User: The target is an ABM domain-containing protein from Eubacteriales: MLTWNVTYHTKPGQRTAFYEALTQLGVRENSLQEEGSVKYDYYFDAQDPNALLLVETWTEPALQEAHCQTELFARLQVLKVKYCADVTIDKFNY

The starting antibody Fv, numbered sequentially along each chain, is: VH: EVQLVQSGAEVKKPGSSVKVSCKASGYKFTSHYLSWVRQAPGQGLEWMGEIYPRRGRTYYAQKFQGRVTITADESTSTAYMELSSLRSEDTAVYYCARVSDWWYFGVLYWGQGTLVTVSS VL: NFMLTQPHSVSESPGKTVTISCTRSSGYIFSNPVQWYQQRPGSAPTTVIYRFDQRPSGVPDRFSGSIDSSSNSASLTISGLKTEDEADYYCQSQNISRDIAVFGGGTKLTVL

Advisor: Every effect described here rests on how a structure prediction rates the interface, so structures and outcomes alike are computed, not measured.

User: Heavy Trp102 rests against target Ala85, Asp86 and Val87, and light Tyr28 against target Gln69, Thr70, Glu71 and Ala74. Would heavy Trp102 to Tyr plus light Tyr28 to Asn hurt binding?

Advisor: Yes, it's predicted to hurt, so the start remains the incumbent, the best design so far. The variant has no reliable pose. Smaller side chains may cover less of the target, but neither mutation can be blamed individually.

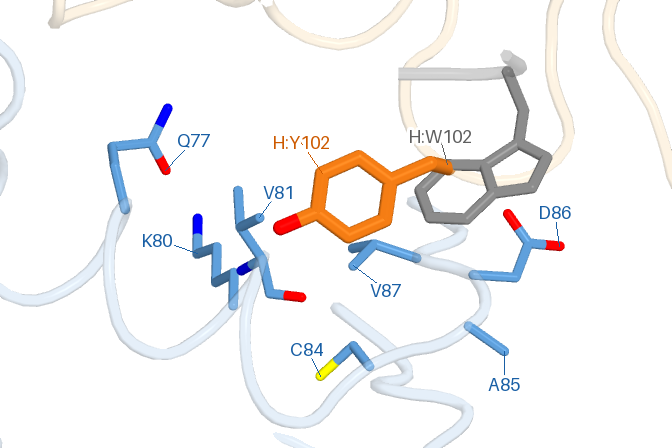
Heavy Trp102 to Tyr is shown near target Ala85, Asp86 and Val87, with the old side chain gray, the new one orange and target residues blue. In every panel, a dashed line is a polar contact in that particular model; a bond that most other predictions lack is treated as absent in the text.

User: Imagine heavy Trp102 to Asn together with light Ser97 to Met. That serine hydrogen-bonds to target Gln64 and touches Glu65. How would affinity compare?

Advisor: Predicted affinity is far lower than the incumbent's, and the binder's placement is uncertain. Methionine is longer and lacks serine's hydroxyl, a plausible cost, though this pair alone cannot separate the mutations.

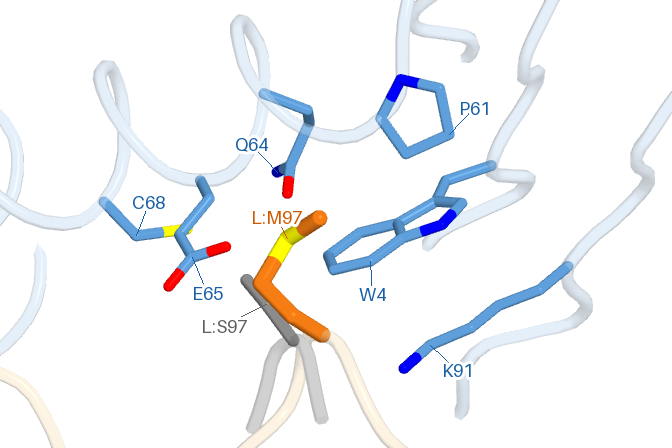
Light Ser97 to Met is shown near target Gln64 and Glu65.

User: Light Ser31 hydrogen-bonds to the backbone of target Cys68, touches Phe73, and bonds through its own backbone to Gln77. Would light Ser31 to Asp with light Tyr28 to Phe disrupt binding?

Advisor: Yes, modelled binding is badly disrupted, with no dependable pose. If the serine donates a hydrogen bond to a backbone carbonyl, a charged aspartate could not replace it.

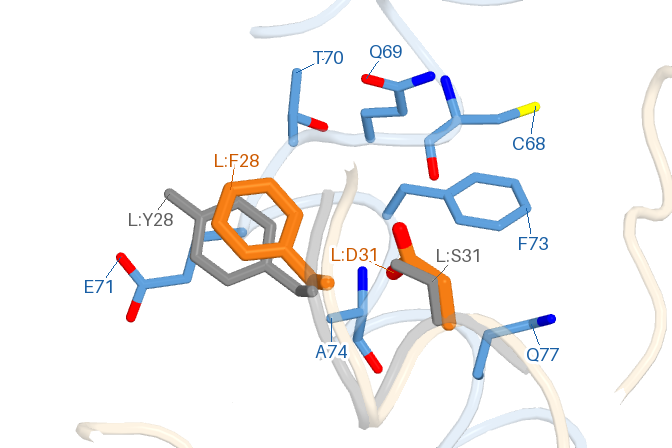
Light Ser31 to Asp and Tyr28 to Phe are laid onto the earlier pose, near target Cys68, Glu71, Phe73 and Gln77.

User: Would light Tyr28 to Phe alone hurt the hold on the target's Gln69 to Ala74 stretch?

Advisor: No, the prediction shows no real effect, and the incumbent stays. Phenylalanine loses target Gln69 but still meets Thr70, Glu71 and Ala74. The hydroxyl seems dispensable, which points to light Ser31 to Asp as the previous variant's problem.

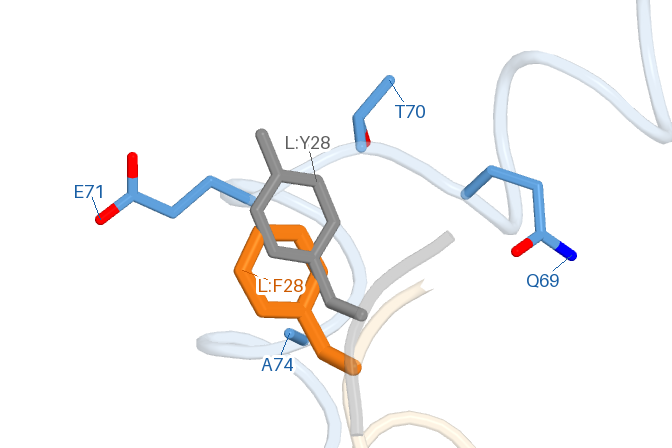
Light Tyr28 to Phe is shown with target Gln69, Thr70, Glu71 and Ala74.

User: Imagine only heavy Trp102 to Asn, removing the ring that lies on target Ala85, Asp86 and Val87. How would affinity compare?

Advisor: Computed affinity is roughly unchanged, so the mutation isn't kept. Asparagine touches target Ile89, heavy Asp101 reaches target Thr88, and heavy Tyr104 meets target Asp86 and Val87, while light Ile96 loses target Phe73. The heavy loop appears to compensate by settling differently. That makes light Ser97 to Met the likelier cause of the earlier pair's large drop.

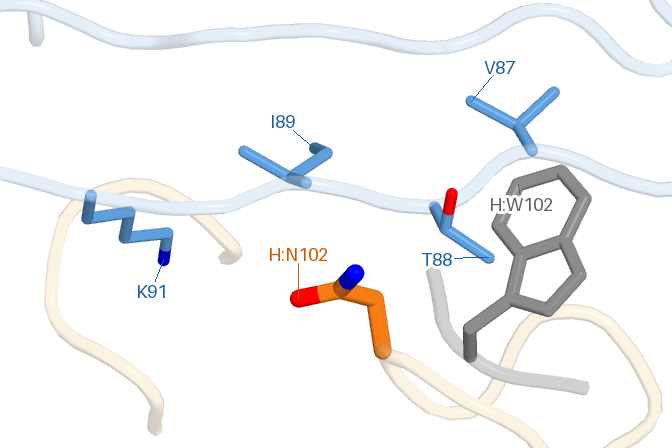
Heavy Trp102 to Asn is shown near target Val87, Thr88 and Ile89, with the old binder laid onto the new pose.

User: Light Gly27 just grazes target Gln69. Would Gly27 to Asp disrupt binding?

Advisor: Yes, a severe disruption is predicted, without a trustworthy pose. So faint a contact doesn't explain it. Perhaps CDR-L1 needs glycine's backbone freedom, or cannot accommodate a charge here.

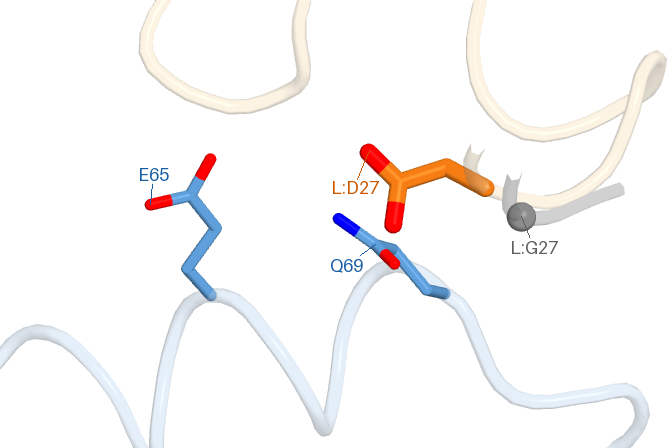
Light Gly27 to Asp is laid onto the earlier pose beside target Glu65 and Gln69.

User: Heavy Asp101 has no stable target contact, and light Phe30 leans on target Ala74. Would heavy Asp101 to Ser plus light Phe30 to Leu hurt how the binder sticks?

Advisor: No, it's predicted to help, and this variant becomes the incumbent. Heavy Ser101 hydrogen-bonds to target Asp86 and light Leu30 keeps target Ala74, although heavy Trp102 loses target Ala85 and light Ile96 loses target Phe73. Replacing a negative charge near Asp86 with a hydroxyl makes chemical sense, but either mutation could supply the gain.

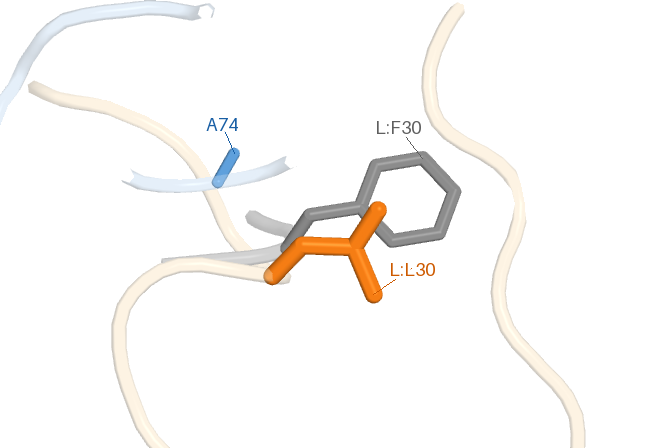
Light Phe30 to Leu is shown beside target Ala74.

User: Heavy Trp103 lies against target Gln77, Lys80 and Val81 in the start, but against Ile89 in this incumbent. How would affinity compare after Trp103 to Phe?

Advisor: Expected affinity is comparable, and tryptophan stays. Phenylalanine only brushes target Val87, suggesting that the larger ring contributes little in this arrangement of the loop.

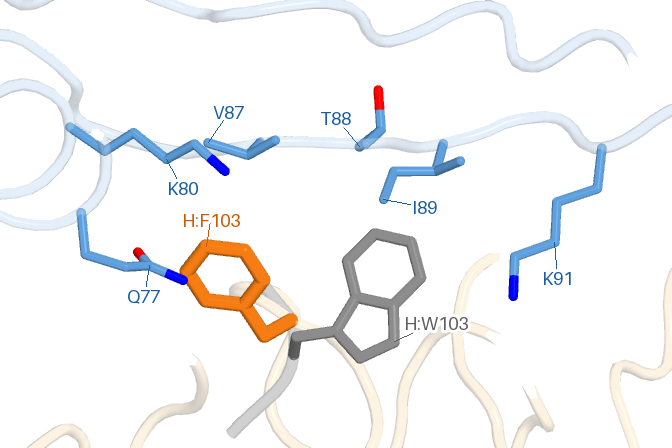
Heavy Trp103 to Phe is shown near target Gln77, Val87 and Ile89.

User: Heavy Ser100 makes no consistent contact, while light Ser97 still bonds to target Gln64 and touches Glu65. Would heavy Ser100 to Asn with light Ser97 to Asp disrupt binding?

Advisor: Yes, predicted binding falls sharply, and no clear pose emerges. Aspartate would put negative charge beside target Glu65. Together with the methionine variant, this suggests that light position 97 suits a small, neutral side chain, though the heavy mutation may also matter.

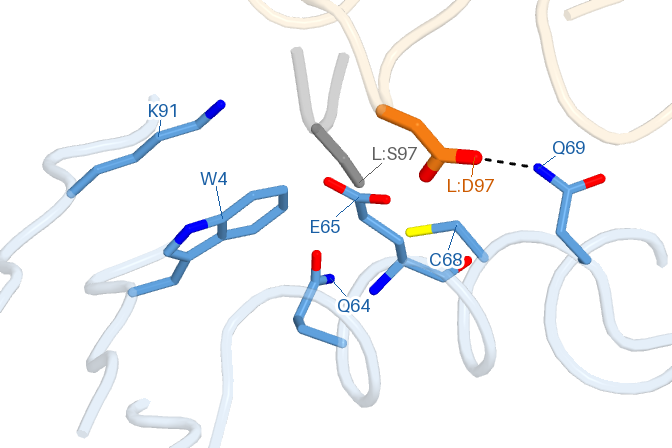
Light Ser97 to Asp is shown near target Gln64, Glu65 and Lys91.

User: Would light Ser31 to Met hurt, given the serine's contacts with target Cys68, Phe73 and Gln77?

Advisor: Yes, it's predicted to hurt greatly, leaving the binder without a reliable placement. Methionine cannot replace the hydroxyl's hydrogen bond and probably crowds the site. Both this and the aspartate variant fit a need for a small hydrogen-bond donor.

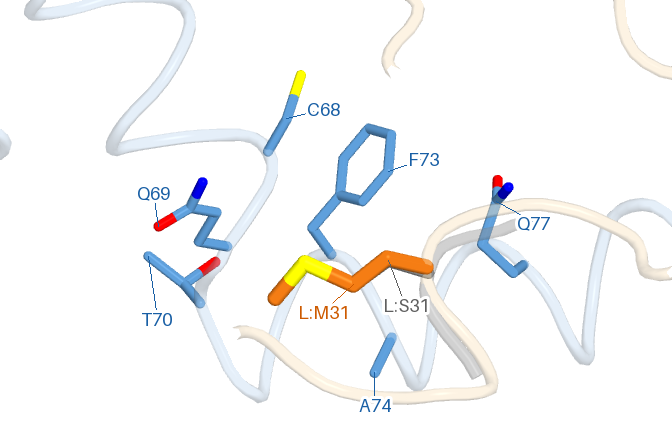
Light Ser31 to Met is shown with target Cys68, Phe73 and Gln77.

User: Light Arg98 lies along target Glu65 and forms a salt bridge with it. Imagine only Arg98 to His. How would affinity compare?

Advisor: Modelled affinity is much lower, and the pose is unresolved. Histidine is shorter and mostly uncharged at neutral pH, so it probably cannot sustain the salt bridge.

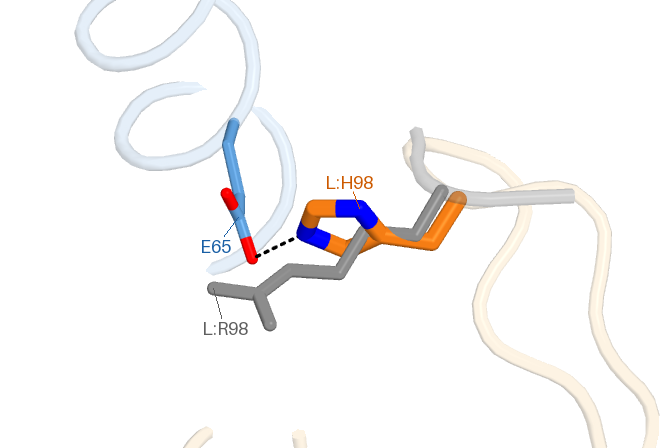
Light Arg98 to His is shown beside target Glu65.

User: Heavy Trp102 now rests on target Asp86, and light Gln54 has no lasting contact. Would heavy Trp102 to Gln with light Gln54 to Glu disrupt binding?

Advisor: No, it greatly enhances predicted binding, and both mutations enter the incumbent. Heavy Gln102 hydrogen-bonds to the backbone of target Ile89, while light Glu54 skims target Val81. Heavy Trp103 gains a hydrogen bond to target Gln77 and contact with Asp86, and light Leu30 reaches target Val78. Glutamine, longer than the asparagine tried earlier, may anchor the loop to the strand, but its share of the gain isn't isolated.

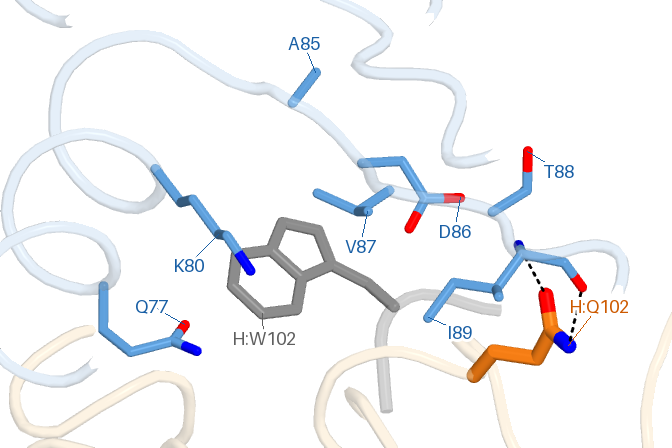
Heavy Trp102 to Gln is shown near target Asp86, Val87, Thr88 and Ile89.

User: Light Asp99 forms a salt bridge with target Lys91. Would Asp99 to Ala hurt binding?

Advisor: Yes, it's predicted to hurt a lot. Alanine makes no stable contact, and heavy Trp103 also loses target Asp86. The missing charge pair is the likeliest cause.

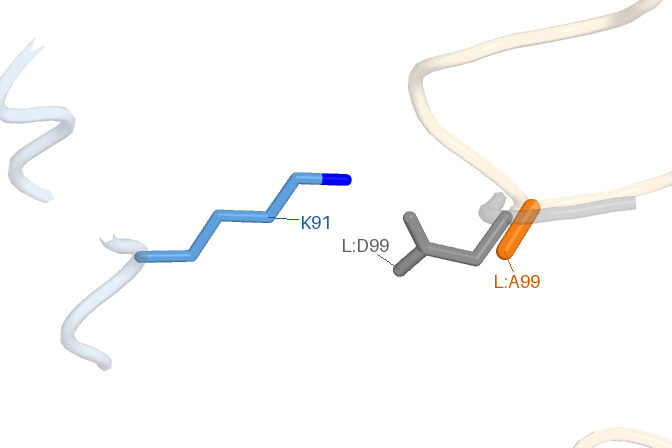
Light Asp99 to Ala is shown beside target Lys91.

User: Heavy Ser101 bonds to target Asp86, while heavy Trp103 bonds to target Gln77 and covers Lys80, Val81, Asp86 and Val87. Imagine Ser101 to Lys with Trp103 to Ala. How would affinity compare?

Advisor: Computed affinity is far lower. Lysine finds no regular partner, and alanine only grazes target Ala85, Asp86 and Val87. Heavy Tyr104 picks up target Gln77 and Val87, but light Arg51 loses its bond to the target's Ala85 backbone and light Ile96 loses target Ile89. Removing a now well-seated ring probably costs much, though the lost serine bond may contribute.

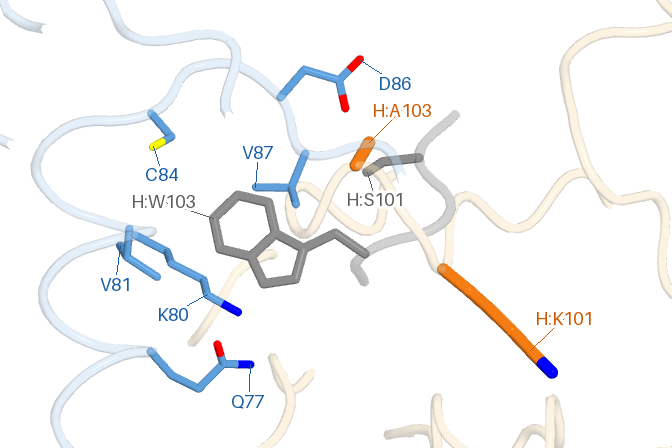
Heavy Trp103 to Ala and Ser101 to Lys are shown near target Gln77, Lys80, Val81 and Asp86.

User: Light Gln94 has no persistent contact with the target. Would Gln94 to Lys disrupt binding?

Advisor: No, modelled binding improves, making this variant the incumbent. Lysine has no persistent contact either, so the contacts don't explain the gain. An indirect effect on CDR-L3 is possible.

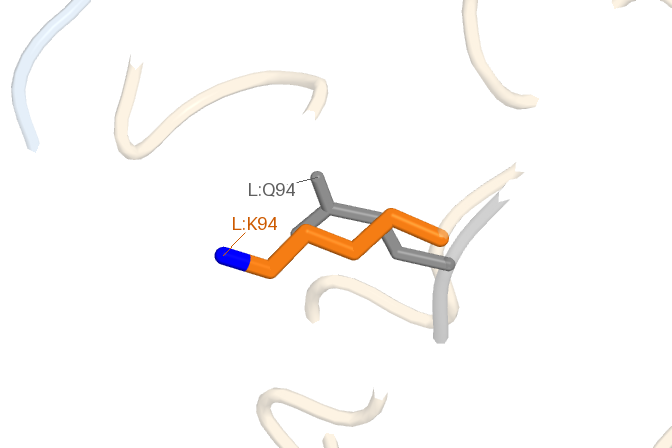
Light Gln94 to Lys is shown with no target residue close enough to draw.

User: Light Ile96 sits against target Trp4 and Ile89, and its backbone bonds to Lys91. Would light Ile96 to Leu hurt when combined with heavy Ser101 to Arg, which replaces the hydroxyl bonding to target Asp86?

Advisor: Yes, it's predicted to hurt badly, even though arginine forms a salt bridge with target Asp86. Leucine keeps the backbone bond but loses both packing contacts. Heavy Gln102 stops packing against target Ile89 and heavy Trp103 loses its bond to target Gln77, while light Arg51 is no longer near the like-charged target Lys11. Leucine's branching may fit poorly, or arginine's bulk may displace the heavy loop.

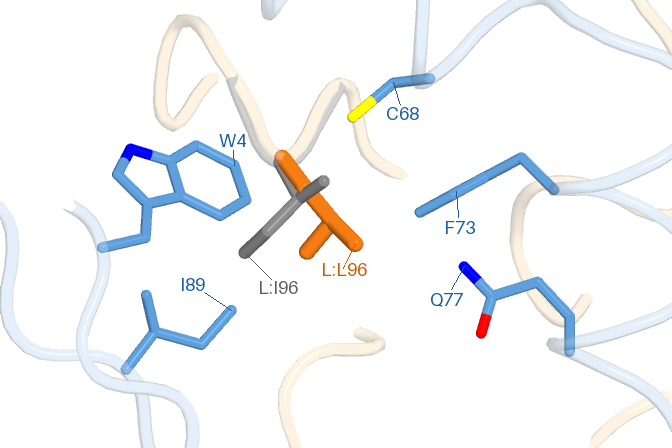
Light Ile96 to Leu is shown near target Trp4, Phe73 and Ile89.

User: Which design comes out best overall?

Advisor: It carries heavy Asp101 to Ser and Trp102 to Gln, with light Phe30 to Leu, Gln54 to Glu and Gln94 to Lys. Its predicted binding is far better than the start's, and its interface is modelled with confidence.

Its sequence is: VH: EVQLVQSGAEVKKPGSSVKVSCKASGYKFTSHYLSWVRQAPGQGLEWMGEIYPRRGRTYYAQKFQGRVTITADESTSTAYMELSSLRSEDTAVYYCARVSSQWYFGVLYWGQGTLVTVSS VL: NFMLTQPHSVSESPGKTVTISCTRSSGYILSNPVQWYQQRPGSAPTTVIYRFDERPSGVPDRFSGSIDSSSNSASLTISGLKTEDEADYYCQSKNISRDIAVFGGGTKLTVL

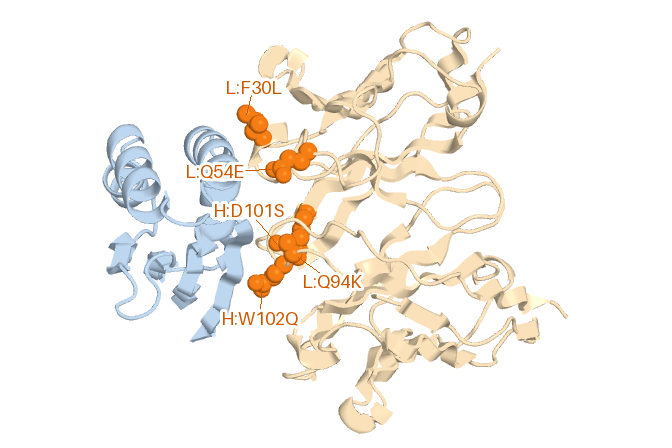
The whole final complex is shown with the target pale blue, the binder pale orange and side chains that differ from the start as orange spheres.

User: What does this target want from a binder?

Advisor: Along the target's helices, the predictions favor small hydroxyl side chains at light 31 and probably light 97, bonding to target Cys68 and Gln64, and arginine at light 98 opposite target Glu65. Light 28 accepts tyrosine or phenylalanine.

Along the strands, they favor aspartate at light 99 opposite target Lys91. Paired mutations suggest, less firmly, serine at heavy 101 for target Asp86, glutamine at heavy 102 for the target's Ile89 backbone, an aromatic ring at heavy 103 between helix and strand, and isoleucine at light 96 against target Trp4 and Ile89. Lysine at light 94 is favored for unclear reasons.

The predictions argue against breaking the salt bridges at light 98 and 99, putting bulk or negative charge at light 31 or 97, and replacing light Gly27 with aspartate. Long, positive side chains at heavy 101 are also suspect, although they appear only alongside other mutations.